Nanobody variants against a DUF4873 domain-containing protein

The target was a DUF4873 domain-containing protein from Micromonosporaceae.

Target sequence: MASLDEEYNGPEEEYRGPATLHDGEADHPVEIRLSARFEPVEGRFRWAGRTAPDETLRERVAGGLRQASLALPGSTAVDVRLSEPDPWGGIRLSGTGTPPWFRGFSV

Starting nanobody, numbered sequentially rather than by an antibody scheme: QLQLVESGGGLVQAGGSMRLSCAASRNVPLSKMGWHRQAPGKQRELVAKIEDGIFDYADSVKGRFTISRDNTKNTVYLQMNSLKVEDTAVYYCAADEAMTYEFYWGQGTQVTVSS

Structure prediction before any mutation:
């Protein structure tokens, strides 16, 4: 019997849920919102979004943290860039390549 | 790229009132909207925000400032009453784009409260 997730549903639209950011020293469990856009000229996805407010992560970013690993439940970690805090205290996340929430992006 | 444009700033005497407006340059769905301010020599701080009819205010402005939103125009307002000299700052609008989770800052409008 074929798997129930056999049909591809291009969830290029969004992911909302838990994730873990590893900053080289510690893991930061966070809630995130991400969306993806395919860039035709570049031939790749670009995805971006934000964490919910997290004071510990905000302090690390204020101290210069710009790179981390992002792991969604059941998925292989991917490189992610962190940038300035959003207006509400969350941290902006961005990356390129296959969005980590796409089906088949698991360990 | 979406731009947020603030207006309504200027000079006002202490005890006075002022209303700030912020409008988006494109008609796109916005979710959270709000105001920050940055006084000389200080870091930018949240003043007020609104999302889904829920309001949040900095303690220093509660009871004096009111945030409101006109969803039909993608416009957010800040009514500032009983202004104090310490309210002097550049006021920045901020908003989230609902579909992409991108966020935007305005260029700011100066509010100067004279004693």

All structures and outcomes here came from computation, and none was measured experimentally.

Trial 1. Given p.Met99Pro in CDR3, the model expected greatly improved binding. The methionine had only grazed target Ser35, whereas the proline hydrogen-bonded to it through the backbone. Binder Glu51 and Asp52 gained salt bridges to target Arg50 and Arg16, respectively, although binder Lys32 now lay near the like charge of Arg50 and binder Phe103 lost contact with it. Proline restricts the backbone, so it may have reshaped the loop and reseated the nanobody. This variant became the incumbent.

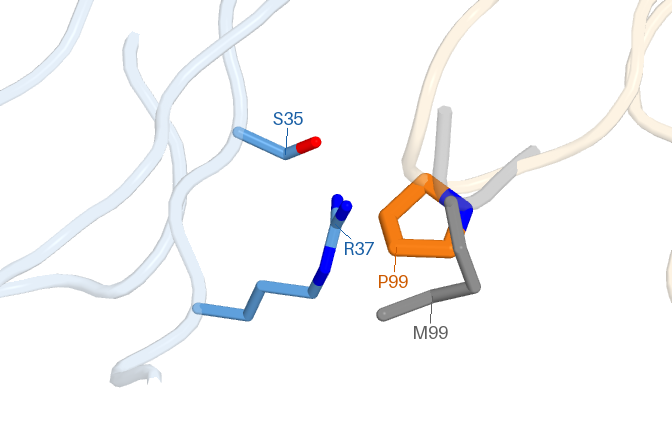
The p.Met99Pro site, with the old binder laid onto the new pose, the old side chain gray, the new one orange, and target Ser35 and Arg37 blue. Each close-up shows one of several predicted models, with close polar atoms joined by dashes; the description keeps to bonds found in a majority of the models.

Trial 2. In silico, p.Lys32Ser/p.Lys49Trp sharply lowered affinity for the target. Both lysines, in CDR1 and CDR2 respectively, had rested against target Trp88, and the variant could not be placed reliably. Shortening one neighbor of that indole while enlarging another may have spoiled its seat, but the two effects could not be separated.

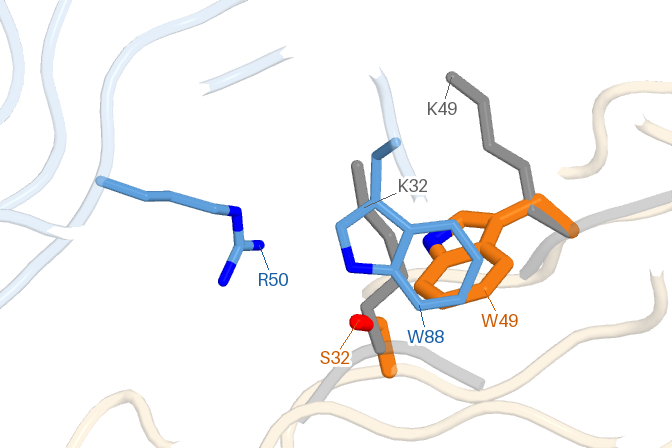
The p.Lys32Ser/p.Lys49Trp variant laid onto the earlier pose, beside target Arg50 and Trp88.

Trial 3. The predicted interaction between the target and the p.Tyr101Phe variant was essentially unaffected, so the incumbent stayed. This CDR3 ring still touched target Arg33, Ala48, Gly49, Arg50 and Arg92, and added Ser35. The tyrosine's hydrogen bond to Arg33 disappeared, as did its backbone bond to Arg92 and that of binder Pro99 to Ser35. The ring apparently mattered more than the hydroxyl.

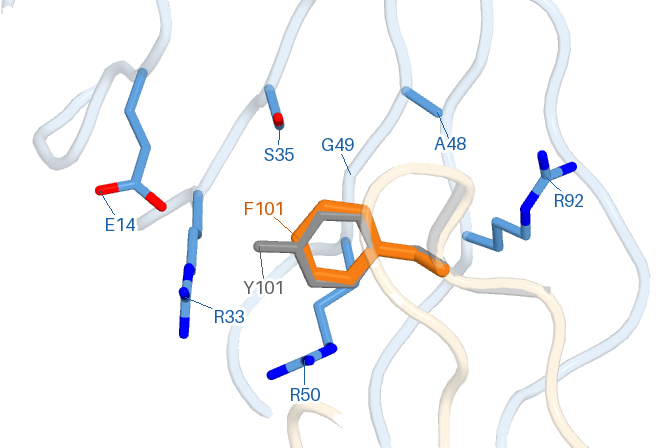
The p.Tyr101Phe site among target Arg33, Ser35, Ala48, Gly49, Arg50 and Arg92.

Trial 4. For the binder carrying p.Lys32Ile/p.Phe103Val, the modelled association was strongly disfavored relative to the incumbent. Binder Ile32 kept contact with target Trp88 and replaced the like-charge encounter at target Arg50 with packing. In CDR3, however, Phe103 had spanned the target loop from Glu84 to Pro87, and valine reached only Pro87. Binder Ala94 also left Pro87, and binder Tyr101 lost its hydrogen bond to target Arg33. Poorer coverage of the loop plausibly contributed, though neither edit was isolated.

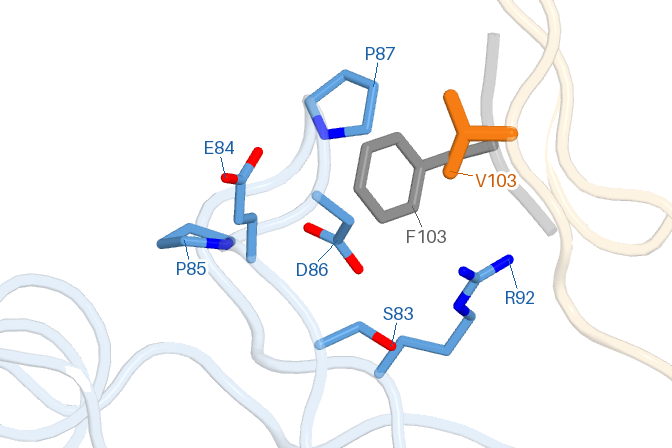
The p.Phe103Val site beside target Ser83 through Pro87 and Arg92.

Trial 5. Given p.Ala95Tyr, the model expected severely diminished binding. This alanine near the base of CDR3 had made only marginal contact with target Trp88, and no dependable pose emerged with tyrosine. There may have been no room for a large ring without disturbing the neighboring binder residues.

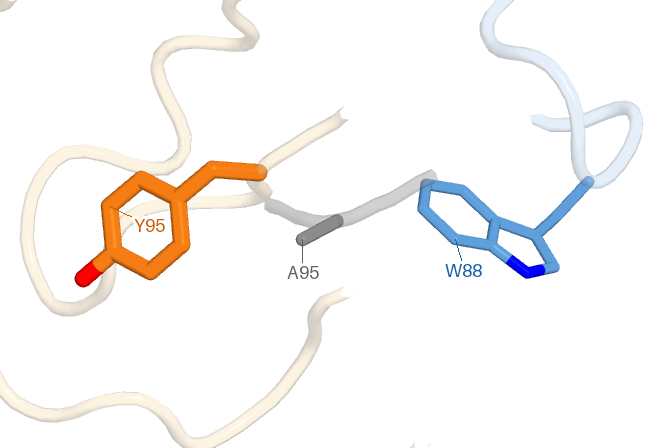
The p.Ala95Tyr site with target Trp88.

Trial 6. In silico, p.Asp96Ile in CDR3 raised affinity, and the edit was carried forward. The aspartate had formed a salt bridge with target Arg50 and a hydrogen bond with target Trp88. Isoleucine instead lay against both and against target Asp86. Binder Tyr101 gained a backbone hydrogen bond to Arg50, and binder Lys32 no longer crowded that charge, while binder Glu51 lost its bridge to Arg50 and binder Leu46 left Trp88. Removing an acid near Asp86 may have outweighed the polar contacts given up.

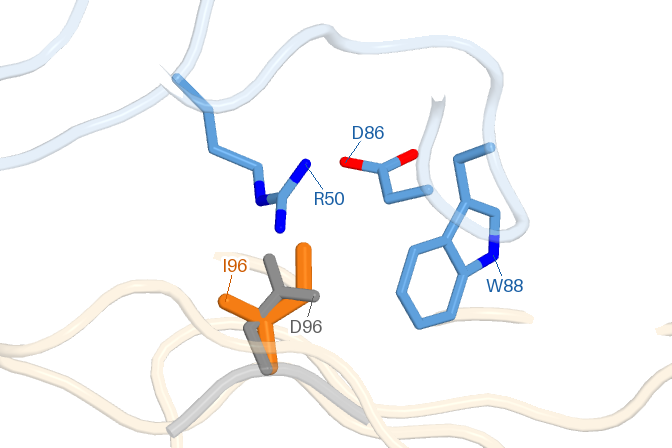
The p.Asp96Ile site with target Arg50, Asp86 and Trp88.

Trial 7. The computed interaction between the target and the p.Ile96Glu variant suffered badly. Glutamate restored the salt bridge to target Arg50 and still touched target Trp88, and binder Pro99 gained a backbone hydrogen bond to target Ser35. But the new carboxylate sat close to target Asp86. Repulsion there, together with the cost of stripping water from a charge, probably exceeded what the bridge returned.

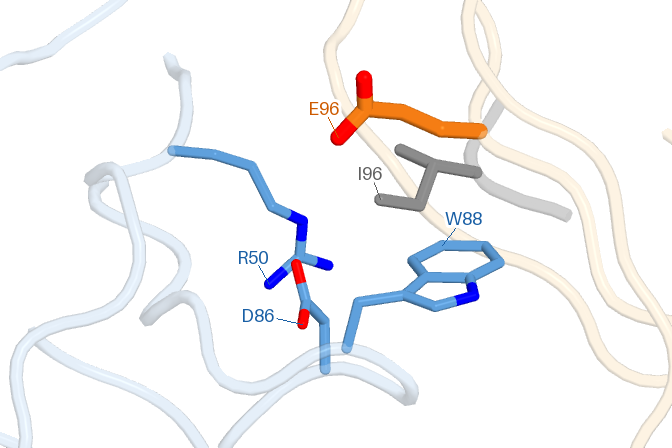
The p.Ile96Glu site with target Arg50, Asp86 and Trp88.

Trial 8. For the binder carrying p.Tyr101Glu/p.Phe103Lys, predicted association was far less favorable than for the incumbent. Binder Glu101 formed salt bridges with target Arg33 and Arg50 but lacked the tyrosine's packing against Arg33 and Ala48. Binder Lys103 stayed on target Asp86 and Pro87 and hydrogen-bonded to the Pro85 backbone, while binder Asp52 lost a bridge to Arg33. Complementary charges seemed a poor exchange for the two aromatic rings.

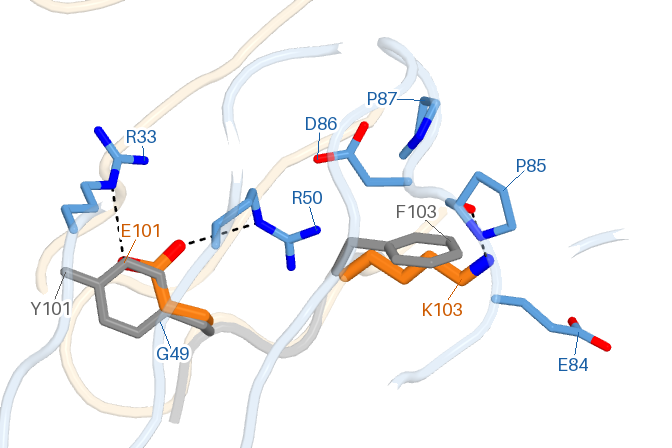
The p.Tyr101Glu/p.Phe103Lys sites with target Arg33, Gly49, Arg50 and Glu84 through Pro87.

Trial 9. Given p.Ile96Val, the model expected roughly unaltered binding, and isoleucine was retained. The shorter side chain still met target Asp86 and Trp88 but no longer reached target Arg50, while binder Lys32 picked up a salt bridge to Asp86. Either the Arg50 contact was dispensable or the new bridge offset its loss.

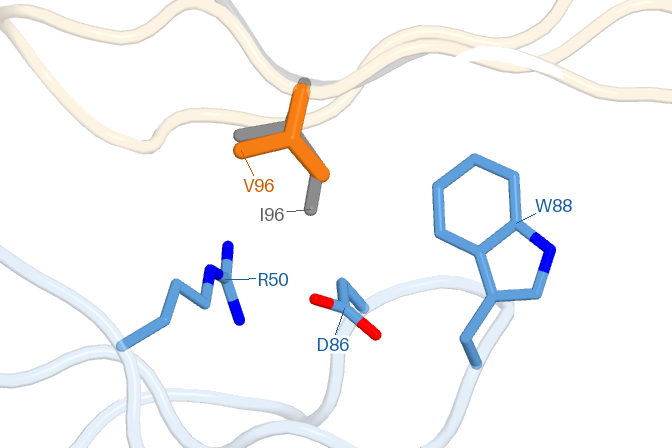
The p.Ile96Val site with target Arg50, Asp86 and Trp88.

Trial 10. In silico, p.Ile96Asp/p.Phe103Gln lowered affinity drastically. Between them, the original side chains had covered target Arg50, Asp86, Pro87 and Trp88. The variant gave no trustworthy pose from which to read new contacts. Aspartate had already fared worse than isoleucine at binder position 96, and losing the ring at 103 may have compounded that cost.

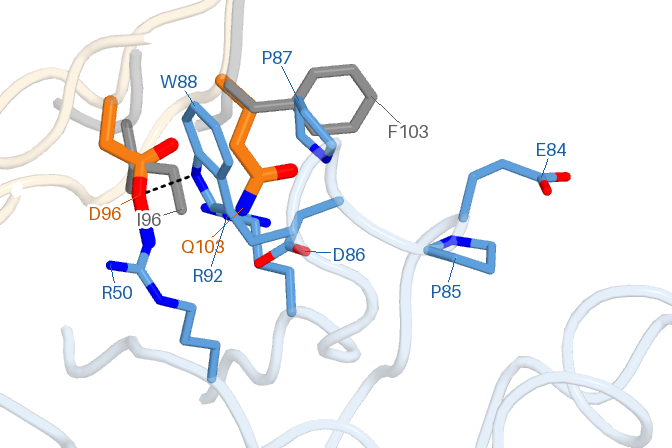
The p.Ile96Asp/p.Phe103Gln sites with target Arg50, Glu84 through Trp88 and Arg92.

Trial 11. The modelled interaction between the target and the p.Ser31Glu/p.Gly34Val variant suffered heavily. Both CDR1 positions had scarcely engaged the target before. Now binder Glu31 formed a salt bridge with target Arg33, binder Val34 pressed on target Trp88, and binder Pro99 gained a backbone hydrogen bond to target Ser35. However, binder His36 and Lys49 both lost contact with Trp88, and His36 lost its hydrogen bond to the target Pro87 backbone. Valine may have displaced that loop, although it was not tested alone.

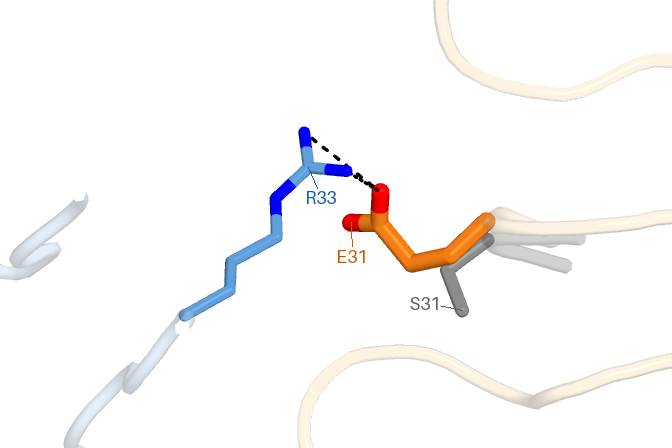
The p.Ser31Glu site with target Arg33.

Trial 12. For the binder carrying p.Tyr101Leu, the computed association was strongly disfavored relative to the incumbent. Leucine touched target Arg33, Leu34 and Gly49 and kept the backbone hydrogen bond to Arg50, but gave up packing with Ala48, Arg50 and Arg92 and the hydrogen bond to Arg33. Binder Ile96 also slipped off target Asp86. Since phenylalanine had been tolerated, this strand surface appeared to need a broad, flat ring between its arginines, beyond mere hydrophobicity.

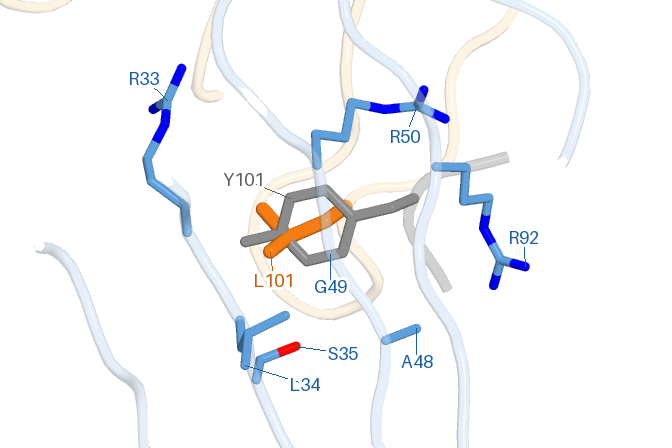
The p.Tyr101Leu site among target Arg33, Leu34, Ala48, Gly49, Arg50 and Arg92.

Trial 13. Given p.Gly34Tyr/p.Phe103Ile, the model expected greatly diminished binding. Binder Gly34 had just brushed target Trp88, and binder Phe103 had lain on target Asp86 and Pro87. The variant's placement was too uncertain to assign contacts. Crowding at binder position 34 would be consistent with trial 11, but loss of the phenyl ring could also have contributed.

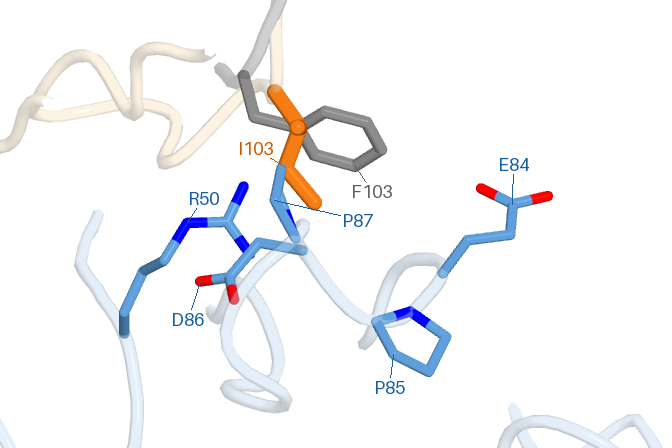
The p.Phe103Ile site, with the variant laid onto the earlier pose, beside target Arg50 and Glu84 through Pro87.

Trial 14. In silico, p.Ile96Gln left affinity about the same, and the incumbent stood. Glutamine retained only the contact with target Trp88. Around target Arg50, binder Glu51 regained its salt bridge, binder Lys32 again brought a like charge close, and binder Tyr101 lost its backbone hydrogen bond. Glutamine resembles glutamate in size, so the contrast with trial 7 pointed to negative charge as the liability here.

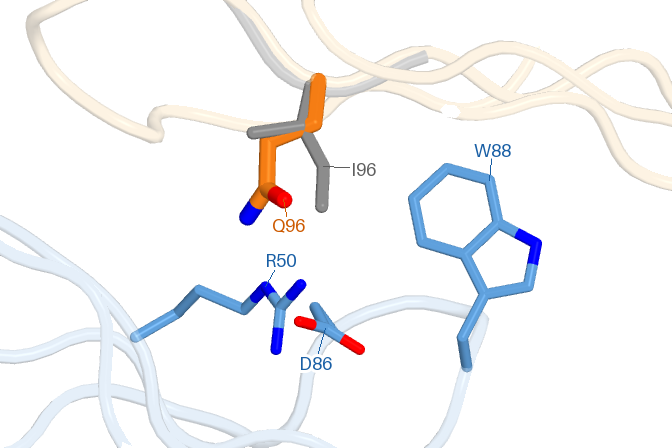
The p.Ile96Gln site with target Arg50, Asp86 and Trp88.

Trial 15. The predicted interaction between the target and the p.Phe103Val variant suffered. Valine touched target Asp86 and Pro87, as phenylalanine had, but neighboring binder Glu102 lost its packing against target Arg92. Presumably the small, branched side chain covered less of the loop than the ring did. The drop was milder than in trial 4, which had involved a second edit and a different incumbent.

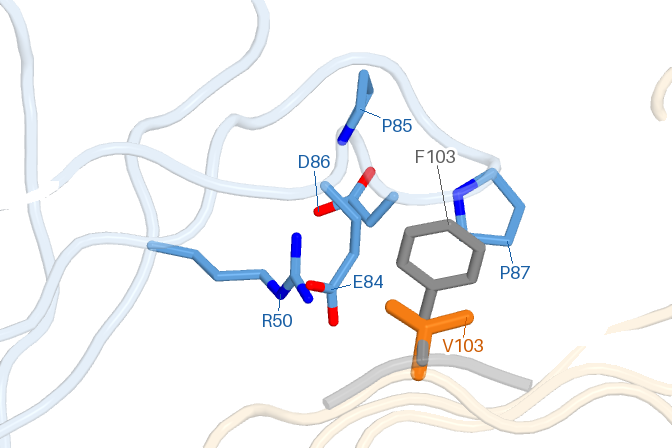
The p.Phe103Val site with target Arg50 and Glu84 through Pro87.

Trial 16. For the binder carrying p.Lys32Val/p.Tyr101Trp, the modelled association was favored over the incumbent, and both edits were kept. Binder Val32 preserved the contact with target Trp88 without a positive charge. Binder Trp101 covered target Arg33, Ala48, Gly49, Arg50 and Arg92, as tyrosine had, and hydrogen-bonded to target Ser35 instead of Arg33. The broad indole may have suited the arginines, and removing a lysine near them may have helped, but neither edit could be credited alone.

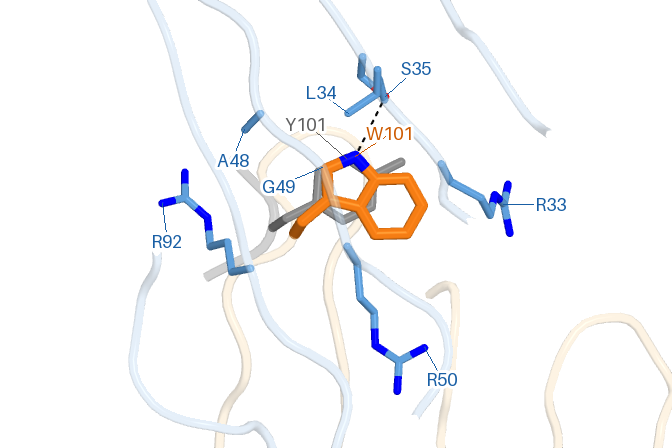
The p.Tyr101Trp site among target Arg33, Ser35, Ala48, Gly49, Arg50 and Arg92.

Trial 17. Given p.Lys49Glu/p.Phe103Ile, the model expected much weaker binding. In the incumbent, binder Lys49 had flanked target Trp88 and binder Phe103 had stretched along target Glu84 through Pro87. No convincing complex was obtained for the variant. Altering two supports of the same target loop was a plausible cause, with each edit's share unresolved.

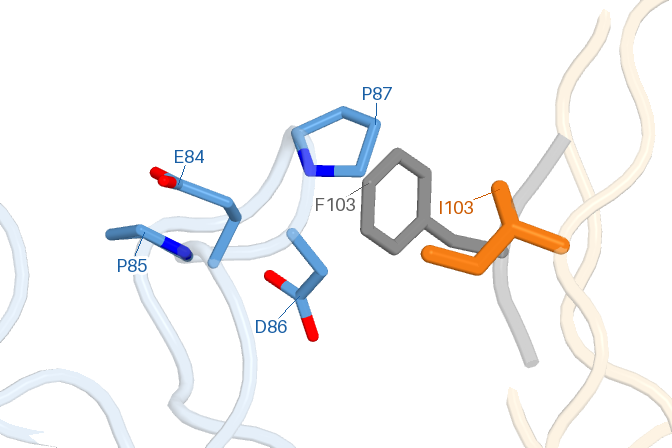
The p.Phe103Ile site with target Glu84, Pro85, Asp86 and Pro87.

Trial 18. In silico, p.Lys49Val/p.Trp101His lowered affinity steeply. Binder Val49 still touched target Trp88. Binder His101 kept most of the tryptophan's contacts, including the hydrogen bond to target Ser35, but traded packing against target Arg50 for a hydrogen bond. Binder Glu51 gained a salt bridge to target Arg33, while binder Asp52 lost its bridge to target Arg16. The smaller ring may have been costly, but these modest changes did not explain so large a drop.

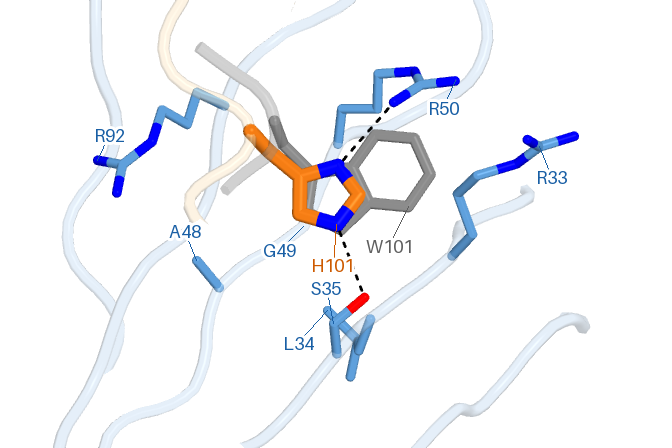
The p.Trp101His site among target Arg33, Ser35, Ala48, Gly49, Arg50 and Arg92.

The best design overall was the incumbent from trial 16, carrying p.Lys32Val/p.Asp96Ile/p.Met99Pro/p.Tyr101Trp. It was predicted to bind far better than the starting nanobody, and its interface was modelled with confidence.

Final sequence: QLQLVESGGGLVQAGGSMRLSCAASRNVPLSVMGWHRQAPGKQRELVAKIEDGIFDYADSVKGRFTISRDNTKNTVYLQMNSLKVEDTAVYYCAAIEAPTWEFYWGQGTQVTVSS

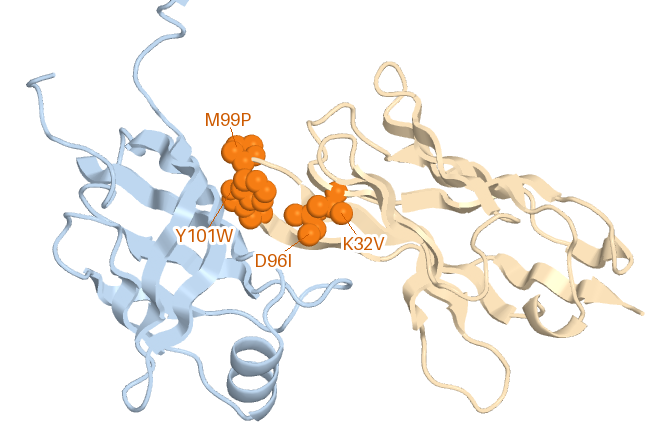
The whole final complex, with the target pale blue, the binder pale orange and the side chains that differ from the start as orange spheres.

The predictions favored a binder that cradled the target's Glu84 to Trp88 loop while laying an aromatic ring on its arginine-rich strands. On the strands, binder position 101 did best as tryptophan, introduced together with Val32, while tyrosine and phenylalanine were comparable to each other. Along the loop, phenylalanine was preferred at binder position 103. Binder position 96 favored an uncharged side chain, whether isoleucine, valine or glutamine, and proline was much preferred to methionine at 99.

In the favored arrangement, binder Val32, Lys49 and Ala94, with framework His36 and Trp105, surrounded target Pro87 and Trp88. Acidic side chains sat where they could pair with arginines: binder Glu51 with target Arg50, binder Asp52 with target Arg16 and Arg33, and binder Glu102 with target Arg92. These pairings were not tested by direct edits.

The predictions argued against an acid at binder position 96, a bulky ring at 95 and nonaromatic residues at 101 or 103. Enlarging binder Gly34, replacing binder Lys49 and placing histidine at 101 also looked risky, although that evidence came only from paired edits. A new salt bridge was not enough to improve predicted binding when it came with a nearby like charge or with lost aromatic packing.